Nanobody mutations against a Bacteroidota GHKL domain-containing protein

Target sequence: MSLSDLLRYQLYDSARPEVLLTSDIHFLNDCLNLEKIRRDHFDFTISKEGQISGIQVPPFLFITFVENAIKHSLDPDHISYVQVYFHIIGSILIFTCINSKPVKEMRADNPGGLGLINVKRRLELLFGTKHELLINETEDLYTVKLTIKL

Starting nanobody sequence: QVQLQESGGGLVQAGGSLRLSCAASGQTDSIIFMGWFRQAPGKEREFVALINWRYGSTYYADSVQGRFTISRDNAETTVYLQMNSLKPEDTAVYYCAAWAQVGTVPGGLKDYWGQGTQVTVSS

Backbone model:
């Protein structure tokens, strides 16, 4: 179901259209709600600060990070969560995506493999030096922070 | 929980330079970003510059790119704005701002603002 929605979204990208950030956030919320329904021990939040309305972004910019967060938060024995933050500071957009890590997993599948490489390449093409992607991982948490000058 | 004090404003001739300082006090260990905004009379407050406190990455409004430089002093939790090649349109009240982590949540940020310092650029 969500894959077919992604394909439909990409078919409209022939002229590199932008979408409202609020529409992308609504899409992310739908994806996370679906996951919450499918899993017994999963919760999420999406928080927004600053002047969000009217901002346009390239489509599918954030979904890869959220999908990675969902995938790597899976823990059948303990509560798991994903937390998403959007902050607008002047012309700067700060996206933060945090996921809990499973208690027993010492090493996940390569979460930054082809998907992360593709996202990094797309960010460079779209924003060049006007972006910064930082990834921090501890035993308990995986955190992505993406800063973009709009 | 964070208090910000600007200093260094004043009157300067067009083409001149000025350096603003902003000292942070209180619970400064939680600061993630610091930066500068400005507000001219009759205009909305606008972004000037931002620095990521931990990593040092800097961001500038297009109108000041190449003329202004934001920098930091880690030991004193102080941010600076070096303003070169000043123009009359840079005349404004300059506000220091900080965004600090709330509790243990890495993505939750709260903003704090200083009282502002006047910069006047005469032609």
């Amino acid at each position: 179901m969500s894959l077919s929605d992604l394909l439909r979204y990409q078919l409209y990208d022939s002229a590199r259209p932008e979408v409202l950030l609020t529409s992308d956030i609504h899409f992310l919320n739908d994806c996370l709600n679906l996951e919450k329904i499918r899993r017994d021990h999963f919760d999420f939040t999406i928080s927004k600060e600053g002047q969000i309305s009217g901002i346009q972004v390239p489509p599918f910019l954030f979904i890869t990070f959220v999908e990675n967060a969902i995938k790597h938060s899976l823990d059948p024995d303990h509560i798991s969560y994903v937390q998403v933050y959007f902050h607008i500071i002047g012309s700067i957009l700060i996206f933060t995506c945090i996921n809990s890590k499973p208690v027993k997993e010492m090493r996940a599948d390569n979460p930054g493999g082809l998907g992360l490489i593709n996202v990094k390449r797309r960010l460079e093409l779209l924003f060049g030096t006007k972006h910064e992607l930082l990834i921090n991982e501890t035993e308990d948490l995986y955190t992505v922070k993406l800063t973009i000058k709009l | 929980q964070v208090q910000l004090q600007e200093s260094g404003g004043g009157l300067v001739q067009a083409g001149g330079s000025l350096r603003l300082s902003c000292a942070a006090s209180g619970q400064t260990d939680s600061i993630i970003f610091m930066g500068w905004f400005r507000q001219a009379p009759g205009k909305e407050r606008e972004f000037v510059a931002l620095i990521n406190w931990r990593y040092g990455s800097t961001y500038y409004a297009d109108s000041v790119q190449g003329r202004f430089t934001i920098s930091r002093d880690n030991a004193e939790t102080t941010v600076y704005l070096q303003m070169n090649s000043l123009k009359p349109e840079d005349t404004a009240v300059y506000y220091c701002a900080a965004w600090a982590q709330v509790g243990t949540v890495p993505g939750g940020l709260k903003d704090y603002w200083g009282q502002g310092t006047q910069v006047t650029v005469s032609s």

The site on the GHKL domain-containing protein consisted mostly of strands. Target residues I89, I92 and I94 formed a hydrophobic patch, covered by binder residues F33, F37, F47, L50 and W99. CDR2 reached target E132 and L134, framework D62 paired with target K149, and CDR3 lay over target Y85, H87 and I98. Numbering is sequential along each chain and follows no antibody scheme.

All structures and binding outcomes here were predicted by a model, and none was measured. Each design mutated the parent sequence, meaning the best nanobody up to that point.

1. S to H at position 57 sent computed binding sharply down. This CDR2 serine had hydrogen-bonded to target E132, and with histidine the nanobody could not be placed reliably. The larger ring may have been hard to accommodate in this parent sequence.

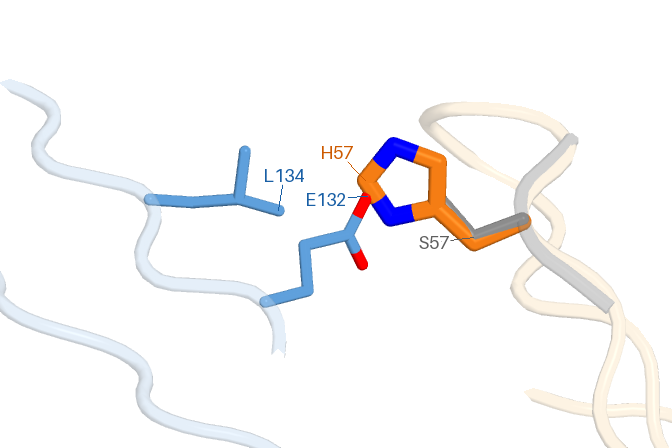
S to H at position 57, overlaid on the parent pose near target E132 and L134, with the old side chain gray, the new one orange and target residues blue. In every panel, a dashed line is a polar contact in that particular model; only those that persist from model to model count as bonds in the text.

2. W to N at position 99 was predicted to be strongly deleterious. The CDR3 tryptophan had rested against target I89, and the variant had no dependable pose. A small, polar amide was probably a poor partner for isoleucine.

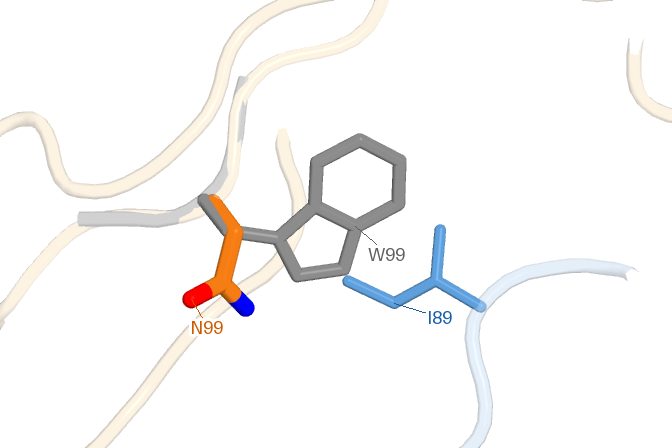
W to N at position 99, overlaid on the parent pose beside target I89.

3. W to D at position 99 with P to V at position 106 was heavily disfavored by the calculation. These CDR3 residues had contacted target I89 and I98, respectively, and the new complex was uncertain. A charge beside I89 or the loss of proline's rigidity could have been responsible.

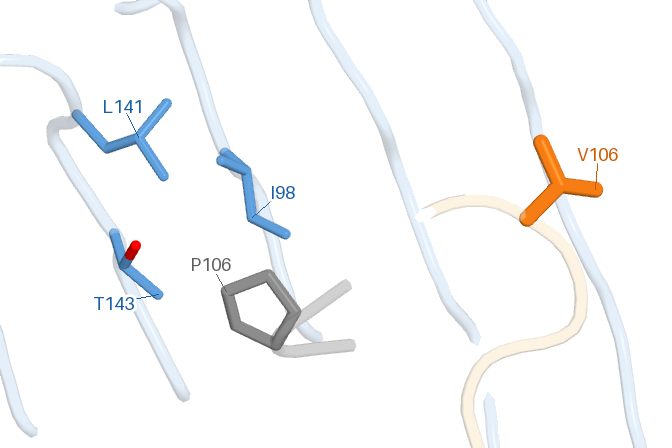
P to V at position 106, overlaid on the parent pose near target I98, L141 and T143.

4. With F to I at position 33, computed binding went down. The CDR1 phenylalanine had packed against target I94, and no clear binding mode emerged without it. The shorter, branched isoleucine may have covered that surface less well.

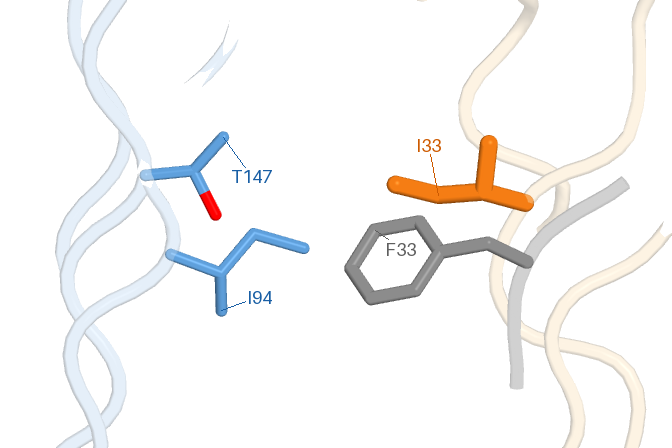
F to I at position 33, with target I94 and T147.

5. V to E at position 105 with G to R at position 108 was predicted to be deleterious. In CDR3, the valine had leaned on target Y85, which the glycine only grazed. The variant's placement was unreliable, and the two effects could not be separated.

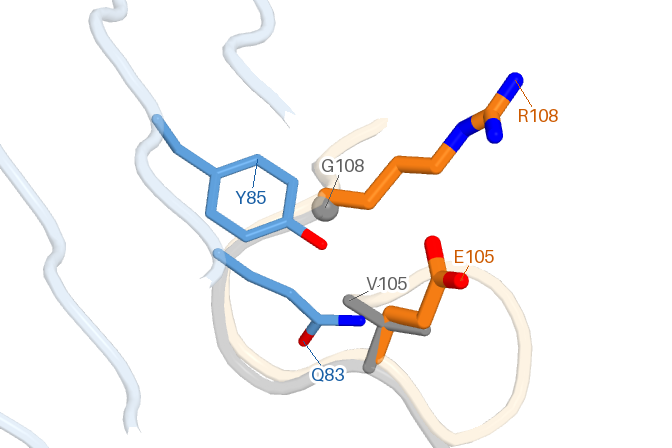
V to E at position 105 and G to R at position 108, with target Q83 and Y85.

6. I to E at position 32 sent computed binding sharply up. The CDR1 isoleucine had made no consistent contact, whereas glutamate formed a salt bridge with target K145. Adding a charge pair without giving up a contact likely explained the gain. This design became the parent sequence.

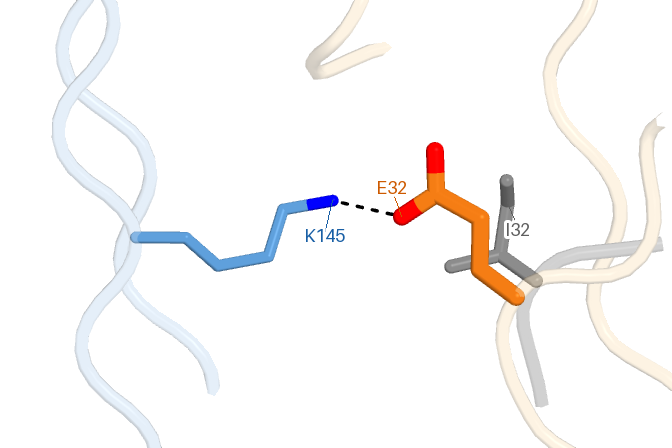
I to E at position 32, with target K145.

7. The calculation strongly disfavored G to E at position 107. This CDR3 glycine had skimmed target Y85, H87, T96 and I98, and the variant did not settle into a clear pose. Glutamate may have crowded that surface or restricted a backbone shape that glycine allowed.

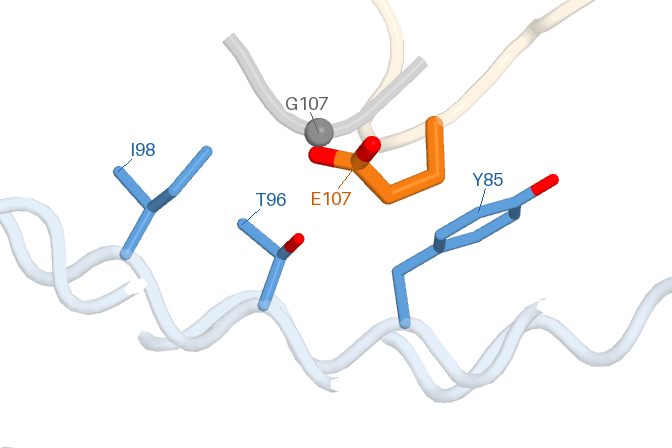
G to E at position 107, with target Y85, T96 and I98.

8. G to R at position 108 was predicted to be beneficial. Arginine lay against target Y85, where glycine had hardly reached, and binder L109 gained a backbone hydrogen bond to target H87. Arginine's long chain and flat charged end suit aromatic rings. This cast suspicion on the position 105 glutamate in design 5, although that design had a different parent sequence. R108 was carried forward.

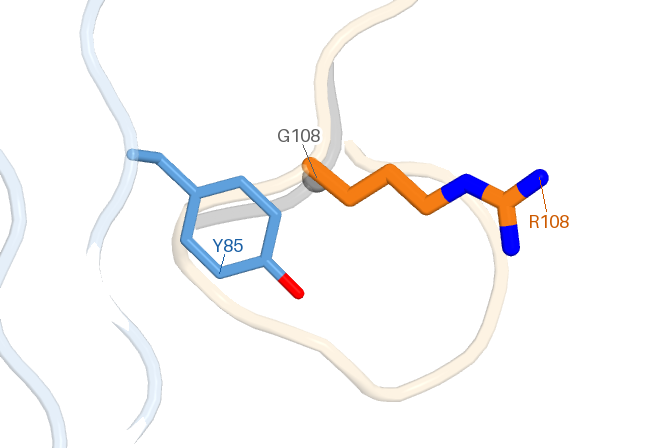
G to R at position 108, with target Y85.

9. S to H at position 57, now alongside binder E32 and R108, was predicted to be neutral. Histidine traded serine's hydrogen bond to target E132 for packing against it and a hydrogen bond to the target H131 backbone. Binder Y59 picked up a bond to E132, so the exchanges may have balanced. The contrast with design 1 suggested that the surrounding sequence mattered. The mutation was not kept.

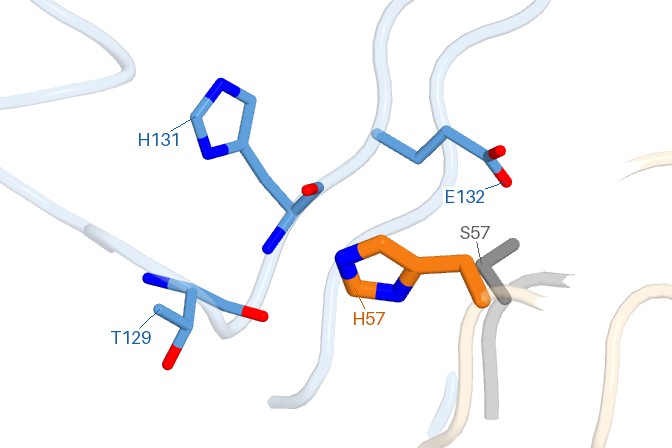
S to H at position 57, with target T129, H131 and E132.

10. When S to H at position 57 came with W to L at position 99, computed binding went up. H57 hydrogen-bonded to the backbone of target T129 and H131 and packed against E132, while L99 kept the contact with target I89. Binder F33, F47 and N52 gained contacts with target T147, K149 and E132, respectively. Binder F37 and F47 left target G90, and L50 left I89. Since histidine alone had been neutral, the gain probably came from leucine or from the pairing, perhaps through a small shift in seating. Both mutations entered the parent sequence.

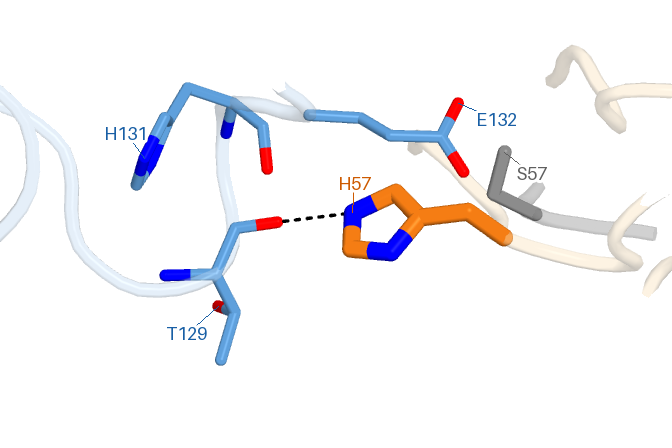
S to H at position 57 in the double mutant, with target T129, H131 and E132.

11. L to F at position 50 with L to D at position 109 was predicted to be severely deleterious. L50 in CDR2 had touched target I92, and L109 in CDR3 had touched target H87 and I94. No trustworthy pose remained. Crowding at I92 and a buried charge near I94 were both plausible causes.

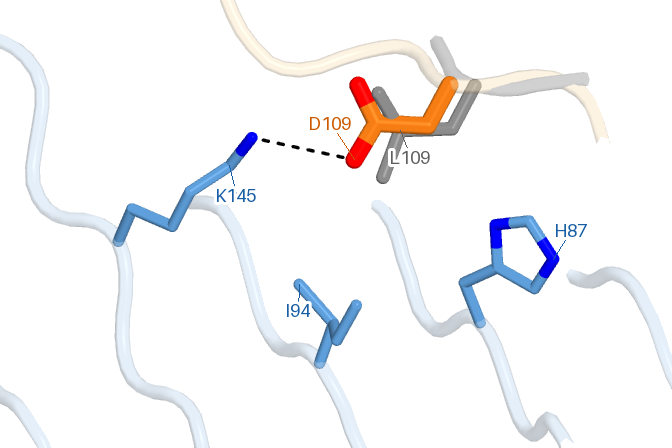
L to D at position 109, with target H87, I94 and K145.

12. L to I at position 99 left computed binding about level. Isoleucine retained the contact with target I89 and also reached I94, but either aliphatic shape seemed to serve the patch. The parent sequence kept leucine.

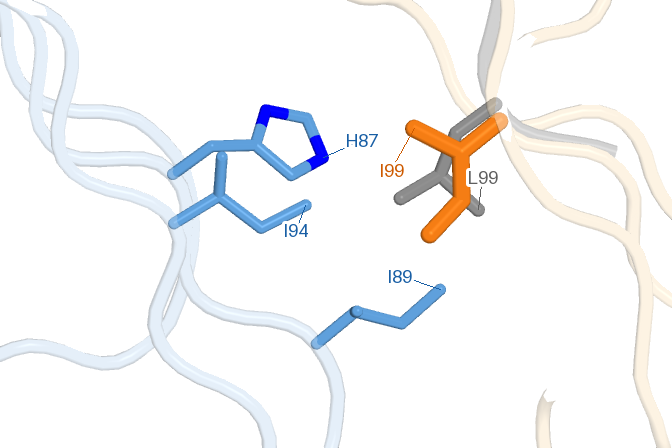
L to I at position 99, with target H87, I89 and I94.

13. Y to T at position 59 was disfavored by the calculation. The CDR2 tyrosine had spanned target I92, K130, H131, T147 and K149 and hydrogen-bonded to E132, whereas threonine reached only K149. Binder D62 also lost its salt bridge to K149, and H57 its bond to target T129. Binder F33 moved from target T147 to K145, and the binder Y60 backbone bonded to target K130, but these changes apparently could not replace the ring.

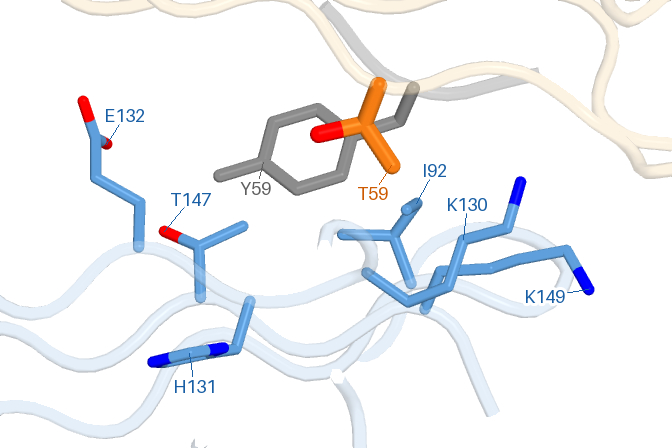
Y to T at position 59, with target I92, K130, H131, E132, T147 and K149.

14. Y to F at position 55 was predicted to be neutral. Both rings at this CDR2 position sat against target L134, suggesting that the hydroxyl added little. Tyrosine stayed.

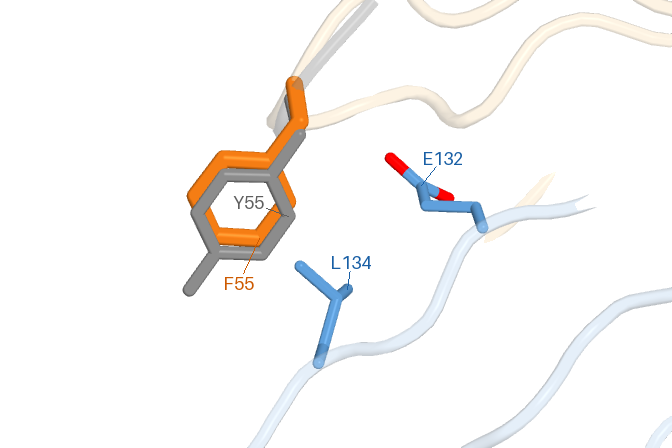
Y to F at position 55, with target E132 and L134.

15. With L to Y at position 99 and G to D at position 107, computed binding went down steeply. Leucine had contacted target I89, glycine had brushed target Y85, T96 and I98, and the variant's position was uncertain. An acid at position 107 echoed design 7, although the tyrosine could also have contributed.

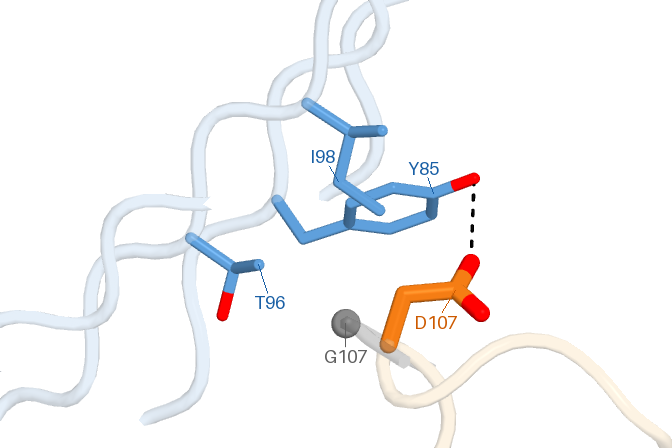
G to D at position 107, with target Y85, T96 and I98.

16. L to Y at position 109 with D to Y at position 111 was strongly disfavored by the calculation. In CDR3, Y109 kept leucine's contacts with target H87 and I94 and added a hydrogen bond to K145. Y111 kept aspartate's hydrogen bond to H87 and contact with target I89, and also packed against H87. Only the contact of framework W113 with I89 was lost, so the contacts did not explain so large a drop.

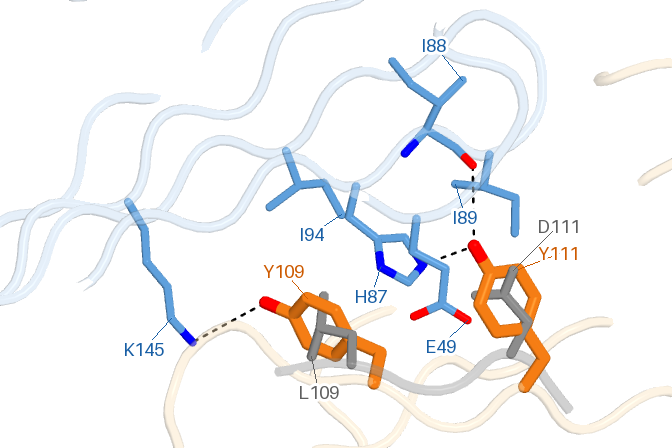
L to Y at position 109 and D to Y at position 111, with target H87, I89, I94 and K145.

17. H to K at position 57 made little difference to computed binding. Lysine preserved the packing against target E132 and the bond to the T129 backbone. The bond to target H131 and the packing of binder N52 against E132 disappeared, seemingly at little net cost. Histidine was retained.

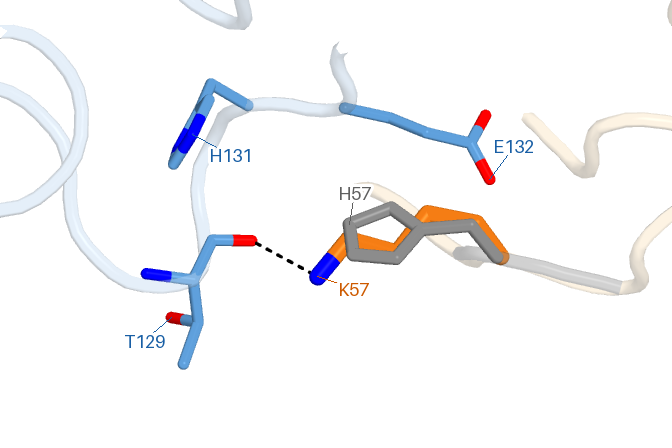
H to K at position 57, with target T129, H131 and E132.

18. G to L at position 107 was predicted to be deleterious. Leucine pressed against target Q83, Y85, T96 and I98, a surface glycine had only lightly touched. However, binder V105 lost target Y85, and binder L109 lost target H87 and I94, suggesting that the added bulk displaced its CDR3 neighbors.

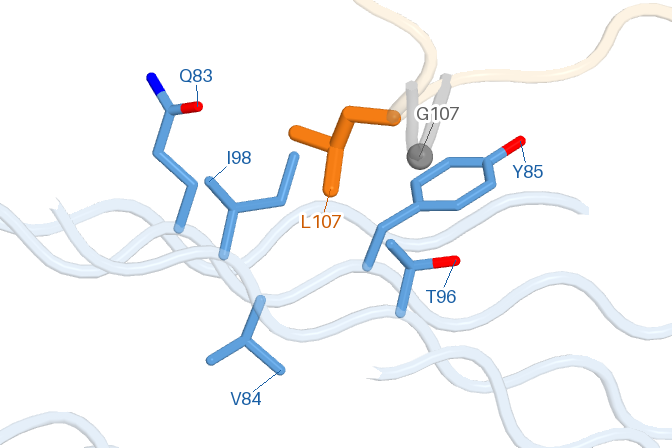
G to L at position 107, with target Q83, V84, Y85, T96 and I98.

Design 10 was the best overall, with a confidently modelled interface and computed binding far above that of the start. It carried I to E at position 32, S to H at position 57, W to L at position 99 and G to R at position 108.

Final nanobody sequence: QVQLQESGGGLVQAGGSLRLSCAASGQTDSIEFMGWFRQAPGKEREFVALINWRYGHTYYADSVQGRFTISRDNAETTVYLQMNSLKPEDTAVYYCAALAQVGTVPGRLKDYWGQGTQVTVSS

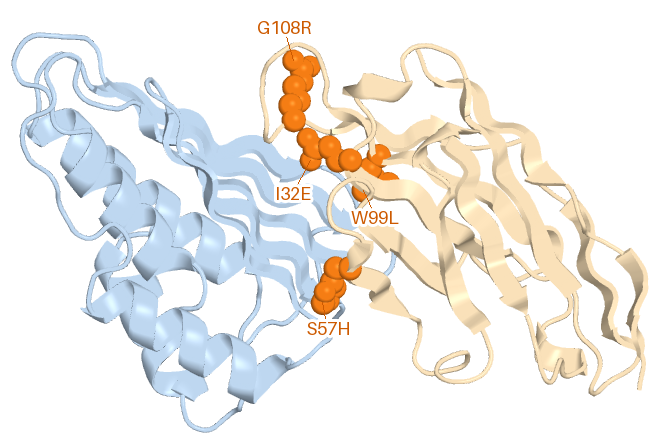
The final complex, with the target pale blue, the binder pale orange and side chains that differ from the start as orange spheres.

Against this target, the predictions favored hydrophobic cover over I89, I92 and I94, supplied by binder F33, F37, F47, L50, L99, L109 and W113. Phenylalanine was preferred to isoleucine at position 33, while leucine and isoleucine served about equally at 99. Around that core, they favored glutamate at 32 facing target K145, arginine at 108 against target Y85, and tyrosine at 59 bridging target I92 and E132. Binder D62 paired with target K130 and K149, and binder D111 bonded to target H87. In the final background, position 55 accepted tyrosine or phenylalanine, and position 57 histidine or lysine.

The predictions argued against asparagine at 99, shortening Y59 to threonine, and replacing G107, where even a side chain that added contacts lowered computed binding. Acids at 99, 105 or 109, valine at 106, and aromatic rings at 50, 109 or 111 also appeared in disfavored designs, but only in double mutants, so their individual effects remained uncertain.